# Substitutions in a nanobody directed at a DUF4440 domain-containing protein

Target, a DUF4440 domain-containing protein: MKKINLLVLMLTLMFSTVSNAEQAVFKPVQELFSAMSAVDHKKMRTVVTEDFQLLEDGEDWSLNDLINVVQRSKYSRRNYFNIIRSEVMGNMAWVSYWNKATFHMDDKQGEVVWLESAVMIKQGNQWKIKMLHSTKIKTEDLPENIVLTEYTQ

Starting nanobody (VHH): EVQLVESGGRLVRTGGSLRLSCAASGFTKSSYAHGWFRQAPGKEREVVAAINKSGGSTTHASFVKGRFTISRDNAKNTVYLQMNSLKPEDTAVYYCAAIPKFQTKVPFLAAYWGQGTQVTVSS

Predicted starting complex, target first:
Amino acid sequence: MKKINLLVLMLTLMFSTVSNAEQAVFKPVQELFSAMSAVDHKKMRTVVTEDFQLLEDGEDWSLNDLINVVQRSKYSRRNYFNIIRSEVMGNMAWVSYWNKATFHMDDKQGEVVWLESAVMIKQGNQWKIKMLHSTKIKTEDLPENIVLTEYTQ
Amino acid sequence: EVQLVESGGRLVRTGGSLRLSCAASGFTKSSYAHGWFRQAPGKEREVVAAINKSGGSTTHASFVKGRFTISRDNAKNTVYLQMNSLKPEDTAVYYCAAIPKFQTKVPFLAAYWGQGTQVTVSS
């Protein structure tokens, strides 16, 4: 009985360790979208590299391009994520994930879904987003069998 | 302050053409995607066409494909809607919108709206 319990505990620790590393790499992505929802331009700057690049809709966006369109609004936004894959290679990492945003304004609502990937760079003790590539997806094409988890601060 | 002003709406005959303009001011750069929307009396506002920040990607509603073309001139900070082969059902107020990201599925995400320009197509 003790050997079986120790084996189960060791397997649990192994899964927790992988999940913790993946969450550390992904956290700046969650924080970027949370900062956009809060219109927190300072926070947006802290979670990306100085040479940050966003590729979307055939366009190449700088951080300043993105900040220029993140303004106060009458709607609220919530983001839900599902990590597909990630890999850490020294001070670089990449992550691919589903991103769903829900929007609400009074009695109106909407949603947008993306399939995204990000390249991360470790600077000091912090992972930061170096590049983000975003592809819009029809809501009906979102896989039904995945769990989307909300990030809240 | 960001301001969008539409112009060019008028009365035209069926089969005619119009070019609508949307002049934008208060932008430091051409930072936004843009859309044209229309609203006929007693109907909901609907998307007509949209264009991304650079002008490299456009979408058009199925009911206007082949007849209407959205374009932009970033040096003049202006968005256009070329309307050809006009039909009476195209009669509506046409609105220009500035959209933070290129999408038209959720219209209330538009950051700014113009006041509208009337297009009337006679039989």
């Amino acid at each position: 009985m003790k050997k079986i319990n120790l084996l189960v505990l060791m397997l649990t620790l192994m899964f927790s360790t992988v999940s913790n590393a993946e969450q550390a790499v992904f956290k700046p992505v969650q924080e970027l979208f949370s900062a956009m929802s809060a219109v927190d331009h300072k926070k947006m700057r802290t979670v990306v590299t100085e040479d940050f690049q966003l590729l979307e809709d055939g366009e190449d966006w700088s951080l300043n391009d993105l900040i220029n369109v993140v303004q106060r609004s009458k709607y609220s936004r919530r983001n839900y994520f599902n990590i597909i894959r990630s890999e850490v290679m020294g001070n670089m990492a990449w992550v691919s994930y589903w991103n769903k945003a829900t929007f609400h304004m009074d009695d109106k609502q909407g949603e947008v879904v993306w399939l995204e990937s990000a390249v991360m760079i470790k600077q000091g003790n912090q992972w930061k987003i170096k590049m983000l590539h975003s592809t819009k997806i029809k809501t009906e094409d979102l896989p039904e069998n995945i769990v989307l988890t909300e990030y809240t601060q | 302050e960001v301001q969008l002003v539409e112009s060019g709406g008028r009365l035209v005959r069926t089969g005619g053409s119009l070019r609508l303009s949307c002049a934008a001011s208060g932008f430091t750069k051409s930072s936004y995607a843009h859309g044209w929307f229309r609203q006929a009396p007693g109907k909901e506002r609907e998307v007509v066409a949209a264009i991304n920040k650079s002008g490299g990607s456009t979408t058009h509603a199925s009911f206007v494909k082949g007849r209407f073309t959205i374009s932009r001139d970033n040096a003049k900070n202006t968005v256009y809607l070329q309307m050809n082969s006009l039909k009476p059902e195209d009669t509506a107020v046409y609105y220009c919108a500035a959209i933070p990201k290129f999408q038209t599925k959720v219209p209330f995400l538009a950051a700014y709206w113009g006041q509208g320009t009337q297009v009337t197509v006679s039989s």

The site spanned target strand residues Glu59 to Trp61, a helix bearing Asp65 and Val69, and a patch formed by loop residue Tyr75 and the strands around Phe103 and Gly110. The binder's CDR2 lay along the Glu59 strand, CDR1 met the helix, and CDR3 reached the Tyr75 patch and target Lys136.

All structures and binding effects were computed, and no nanobody described here was made or assayed. Numbering is sequential along each chain and follows no antibody scheme. Each design was built on and compared with the baseline, the best design up to that point.

## Phe108Val

Phe108Val was examined in CDR3, where the phenylalanine lay against target Tyr75, Phe103, Met105 and neighbouring strand residues. Predicted binding was greatly diminished. The variant could not be placed reliably on the target, plausibly because valine was too small to cover this largely hydrophobic patch.

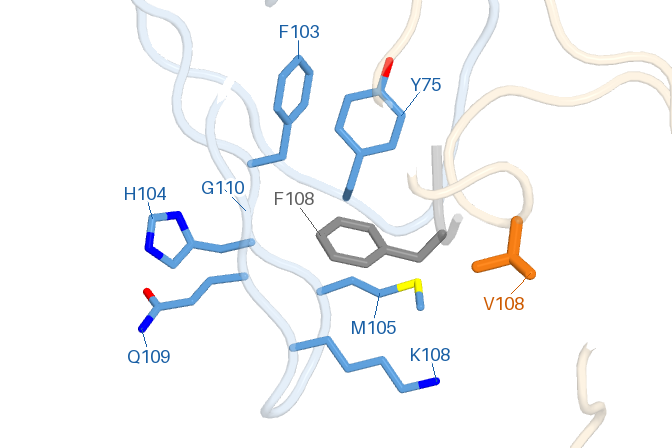
Phe108Val, with the old side chain in gray, the new one in orange, and target residues including Tyr75, Phe103 and Met105 in blue. Only one of the repeated predictions is pictured each time, with dashes for its possible hydrogen bonds; the text follows the consensus of the predictions, so the two can differ.

## Tyr32Leu + Lys53Ala

Tyr32 in CDR1 touched target Val69, while Lys53 in CDR2 met target Glu59 and Trp61 and formed a salt bridge with Asp65. Carrying Tyr32Leu + Lys53Ala, the binder was expected to attach far less firmly. No dependable binding geometry emerged. Loss of the ring, the long charged side chain or both may have been responsible.

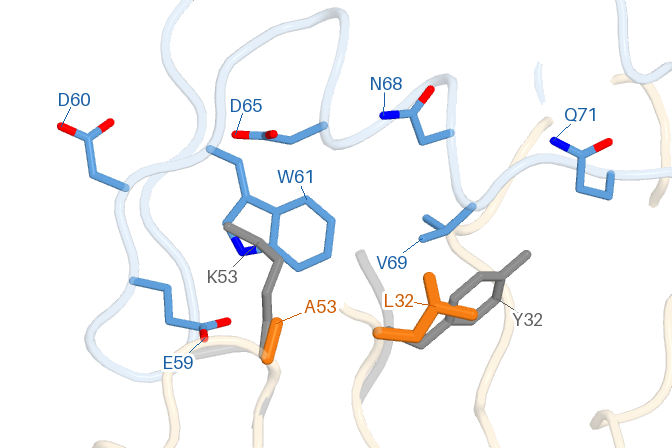
Tyr32Leu + Lys53Ala laid onto the earlier pose, near target Glu59, Trp61, Asp65 and Val69.

## Val106Tyr

Val106 in CDR3 contacted only target Gly110. The Val106Tyr variant's affinity was estimated to be much higher than that of the starting design, and it became the baseline. Tyrosine lay over target Gly110 and Glu111 and hydrogen-bonded to the Glu111 backbone. Glycine leaves a strand's backbone accessible, which probably suited a flat ring with a polar tip.

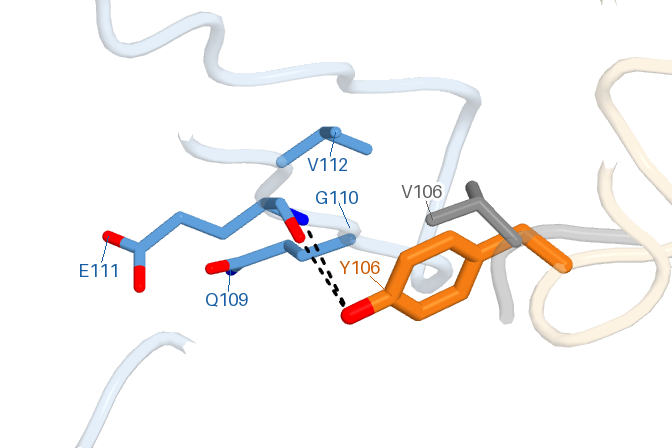
Val106Tyr beside target Gln109, Gly110, Glu111 and Val112.

## Pro100Asp

Pro100Asp replaced a CDR3 proline that rested on target Val69. Modelled binding was sharply reduced. Aspartate still touched that valine, and binder Asn52 gained a hydrogen bond to target Glu59. The penalty may have come from placing a charge against a nonpolar side chain, or from losing proline's restraint on the loop.

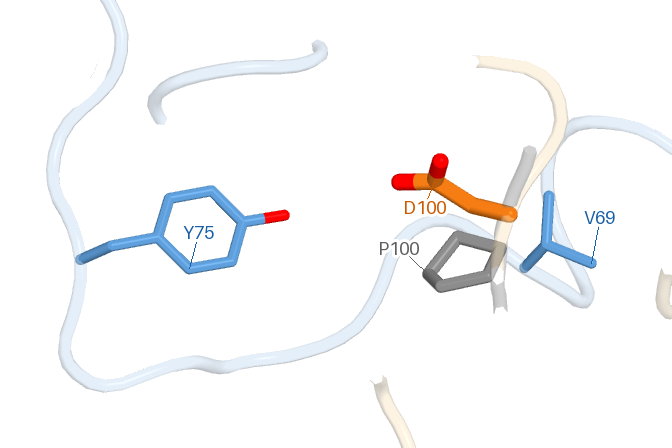
Pro100Asp with target Val69 and Tyr75.

## Lys101Phe + Ala111Gln

In CDR3, Lys101 formed a salt bridge with target Glu56, and Ala111 had no persistent partner. With Lys101Phe + Ala111Gln, the binder was predicted to attach more firmly, and both substitutions entered the baseline.

Phenylalanine nestled among target Met36, Glu56, Trp61, Leu66 and Val69, while glutamine hydrogen-bonded to the backbone of target Arg72. Filling a mostly hydrophobic pocket may have outweighed the lost salt bridge, although the two contributions were not separated.

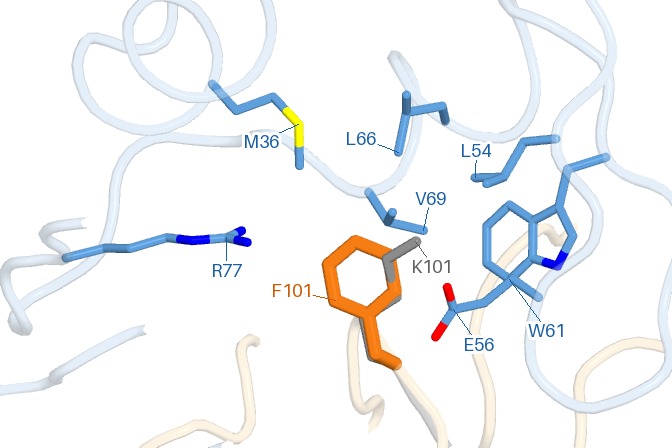
Lys101Phe among target Met36, Glu56, Trp61, Leu66 and Val69.

## Ser54Arg + Phe101Tyr

Ser54 in CDR2 hydrogen-bonded to target Glu59 through both backbone and side chain, and binder Phe101 occupied the pocket beside target Trp61. Affinity with Ser54Arg + Phe101Tyr was estimated to be lower than that of the baseline.

Arginine leaned on target Glu59 but kept only the backbone bond, and binder Lys53 lost its packing there. Tyrosine exchanged the pocket contacts for target Phe103, Trp114 and a hydrogen bond to Arg77. Its hydroxyl may have suited the pocket poorly, but either substitution could have caused the decline.

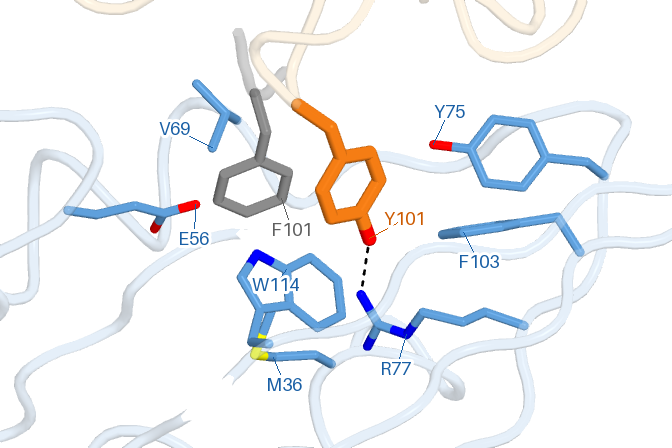
Phe101Tyr with target Met36, Arg77, Phe103 and Trp114.

## Ser31Lys + Tyr112Gly

Ser31Lys + Tyr112Gly altered a CDR1 serine that hydrogen-bonded to target Asp65 and Asn68, and a CDR3 tyrosine that grazed target Gln71. Computed binding was greatly diminished.

Neither new residue held a lasting contact. Binder Phe101 gained a backbone hydrogen bond to target Lys136, but binder Pro100 and Gln111 parted from target Val69 and Arg72, respectively. Lysine may have been too long for the serine's niche, and glycine may have loosened CDR3.

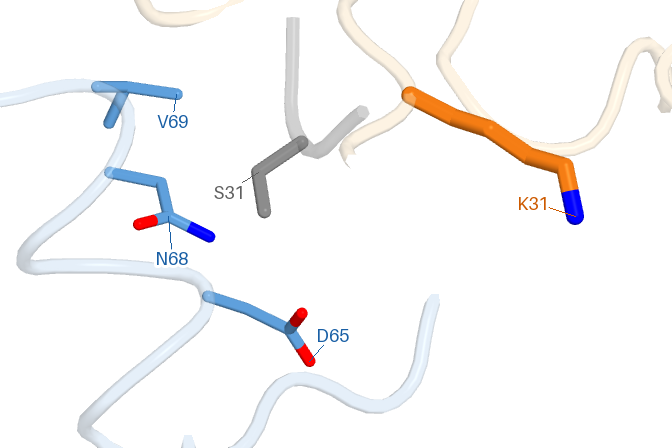
Ser31Lys near target Asp65, Asn68 and Val69.

## Ser31Leu + Gly55Asp

Binder Ser31 bonded to target Asp65 and Asn68, whereas Gly55 in CDR2 only brushed target Glu59. Carrying Ser31Leu + Gly55Asp, the binder was expected to hold far less firmly.

The binder shifted, bringing leucine against target Glu56, Trp61 and Val69, and binder Lys29 against target Asp60, Trp61 and Asp65. Binder Tyr32, Asn52 and Lys53 lost contacts, and aspartate found no stable partner. Loss of the serine's hydrogen bonds and repulsion from target Glu59 were both plausible causes.

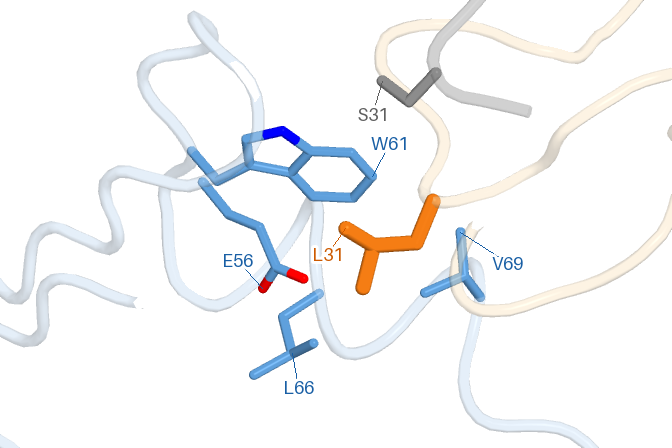
Ser31Leu with target Glu56, Trp61, Leu66 and Val69, the old binder laid onto the new pose.

## His34Met

His34 in CDR1 made no sustained contact with the target. The His34Met variant's affinity was estimated to be close to that of the baseline, which was retained. Methionine also stayed clear of the target, consistent with a position outside the interface.

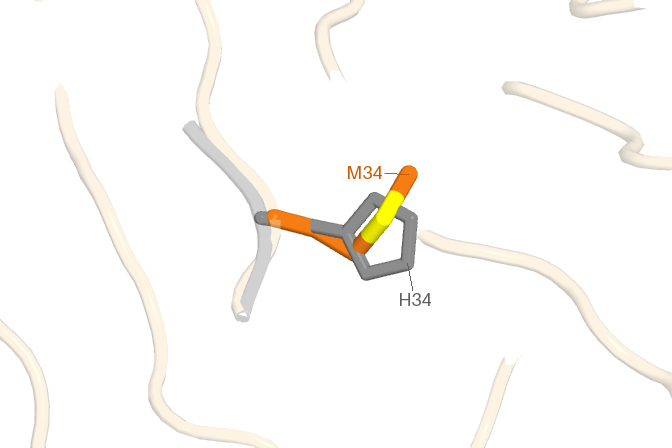
His34Met, with no target residue near enough to be drawn.

## Lys29Phe

Lys29Phe was examined at another CDR1 position lacking a steady partner in the baseline. Predicted binding was enhanced, and the substitution was carried forward. Phenylalanine did not engage the target either, although binder Tyr32 gained packing against target Asn68. Direct contacts did not explain the gain, which may have reflected a change in loop shape.

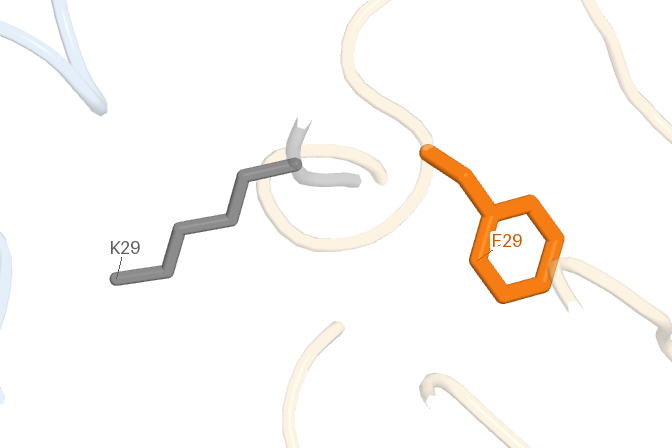
Lys29Phe, the old binder laid onto the new pose, with no target residue near enough to be drawn.

## Gln111His

Gln111 in CDR3 hydrogen-bonded to the backbone of target Arg72. With Gln111His, the binder was predicted to attach about as firmly, and glutamine was kept. Histidine lay against target Gln71 and Tyr75 and hydrogen-bonded to the latter. These gains were perhaps offset by loss of the original bond and of packing by binder Tyr32 and Phe101 against target Asn68 and Met36, respectively.

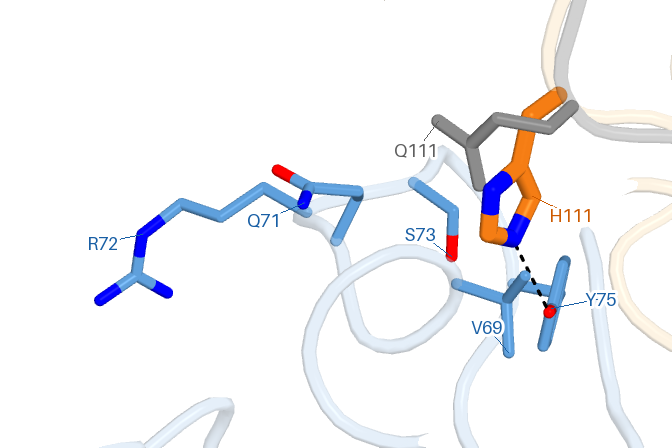
Gln111His beside target Gln71, Arg72 and Tyr75.

## Leu109Thr

Leu109 in CDR3 sat against target Tyr75 and Phe103. The Leu109Thr variant's estimated affinity fell far below that of the baseline. Threonine touched the same rings but, being smaller and more polar, probably covered them less well. In CDR2, Asn52 gained a hydrogen bond to target Glu59, while Lys53 lost one to the backbone of target Asp60.

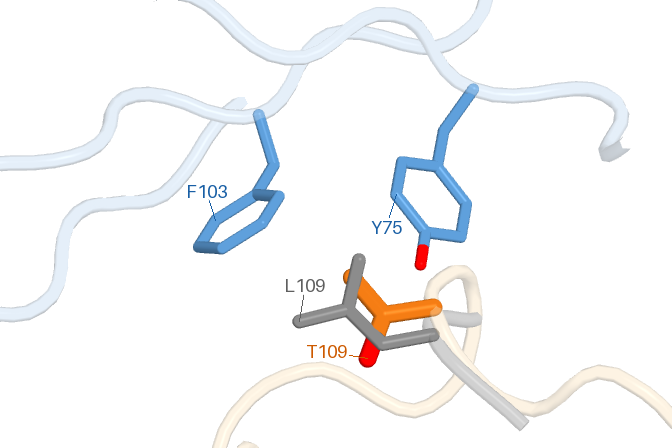
Leu109Thr against target Tyr75 and Phe103.

## Lys53Arg

Lys53Arg replaced the CDR2 lysine that lay along target Glu59 and Trp61 and bonded to the Asp60 backbone. Modelled binding was essentially unaffected, and the baseline stood. Arginine preserved the packing and traded the Asp60 bond for a salt bridge with target Asp65, suggesting that either long, positive side chain suited this acidic surface.

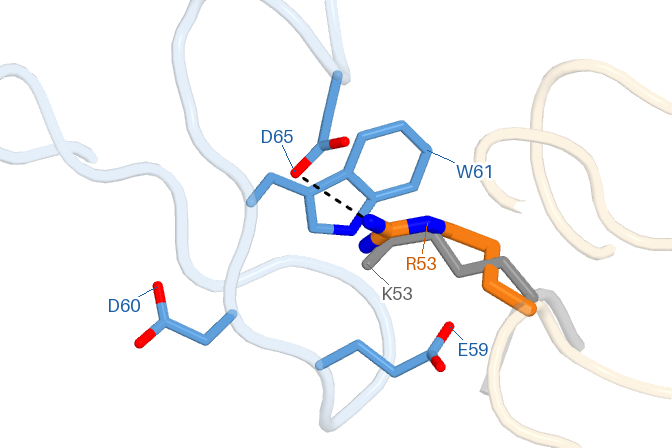
Lys53Arg with target Glu59, Asp60, Trp61 and Asp65.

## Lys53Arg + Gln103Ile

Binder Lys53 engaged target Glu59 to Trp61, while Gln103 in CDR3 only skimmed target Lys136. Carrying Lys53Arg + Gln103Ile, the binder was expected to attach with similar firmness, and neither substitution was adopted. Arginine again paired with target Asp65, and isoleucine reached target Val112 and Trp114. Since arginine alone had been neutral, the added hydrophobic contacts apparently brought little net benefit.

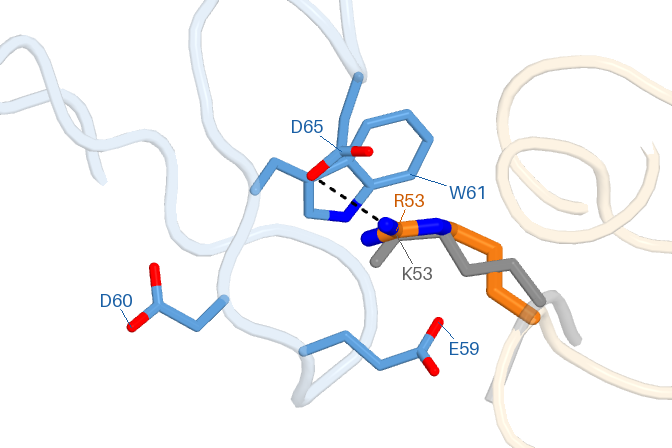
Lys53Arg in the paired design, near target Glu59, Asp60, Trp61 and Asp65.

## Phe102Leu

Phe102 in CDR3 rested on target Asp57, and its backbone hydrogen-bonded to target Lys136. The Phe102Leu variant's affinity was estimated to be near that of the baseline, which remained unchanged. Leucine kept the bond but lost the Asp57 contact, while binder Phe101 gained contact with target Glu56. The ring therefore seemed dispensable.

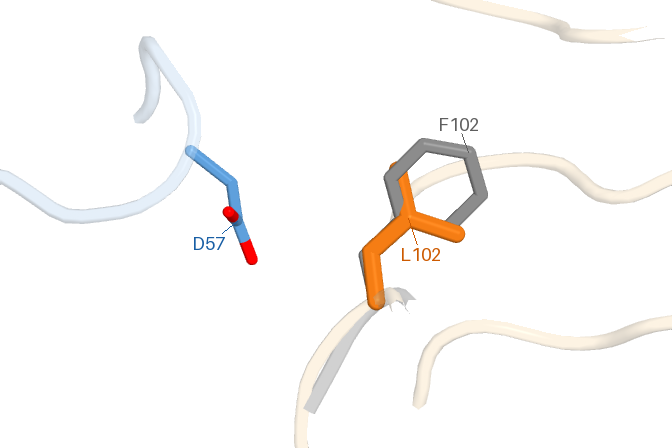
Phe102Leu beside target Asp57.

## Lys29Phe + Lys101Phe + Val106Tyr + Ala111Gln

The best design overall combined these substitutions. It had a confidently modelled interface and was predicted to bind far better than the starting nanobody.

Final sequence: EVQLVESGGRLVRTGGSLRLSCAASGFTFSSYAHGWFRQAPGKEREVVAAINKSGGSTTHASFVKGRFTISRDNAKNTVYLQMNSLKPEDTAVYYCAAIPFFQTKYPFLAQYWGQGTQVTVSS

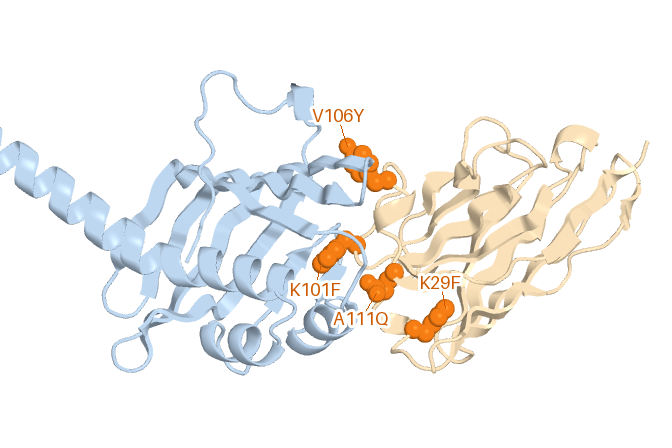
The final complex, with the target in pale blue, the binder in pale orange and side chains that differ from the start as orange spheres.

## What the predictions favored

The predictions favored large hydrophobic or aromatic side chains at specific CDR3 positions: Phe108 and Leu109 against target Tyr75 and Phe103, and Tyr106 over target Gly110 and Glu111. Binder Phe101, in the pocket lined by target Met36, Trp61, Leu66 and Val69, was favored jointly with Gln111, for which histidine served about equally.

Elsewhere, the favored binders kept small hydrogen-bonding residues, Ser31 facing target Asp65 and Asn68 and Ser54 facing target Glu59, along with Tyr32 on the target helix. The evidence for these came only from paired substitutions. Binder position 53 accepted lysine or arginine, and Phe29 helped, apparently indirectly.

The predictions disfavored valine at binder position 108, threonine at 109 and aspartate in place of Pro100. They also disfavored the pairs that enlarged either serine or shortened Tyr32 and Lys53, so the accompanying Gly55Asp, Phe101Tyr and Tyr112Gly substitutions warranted caution too.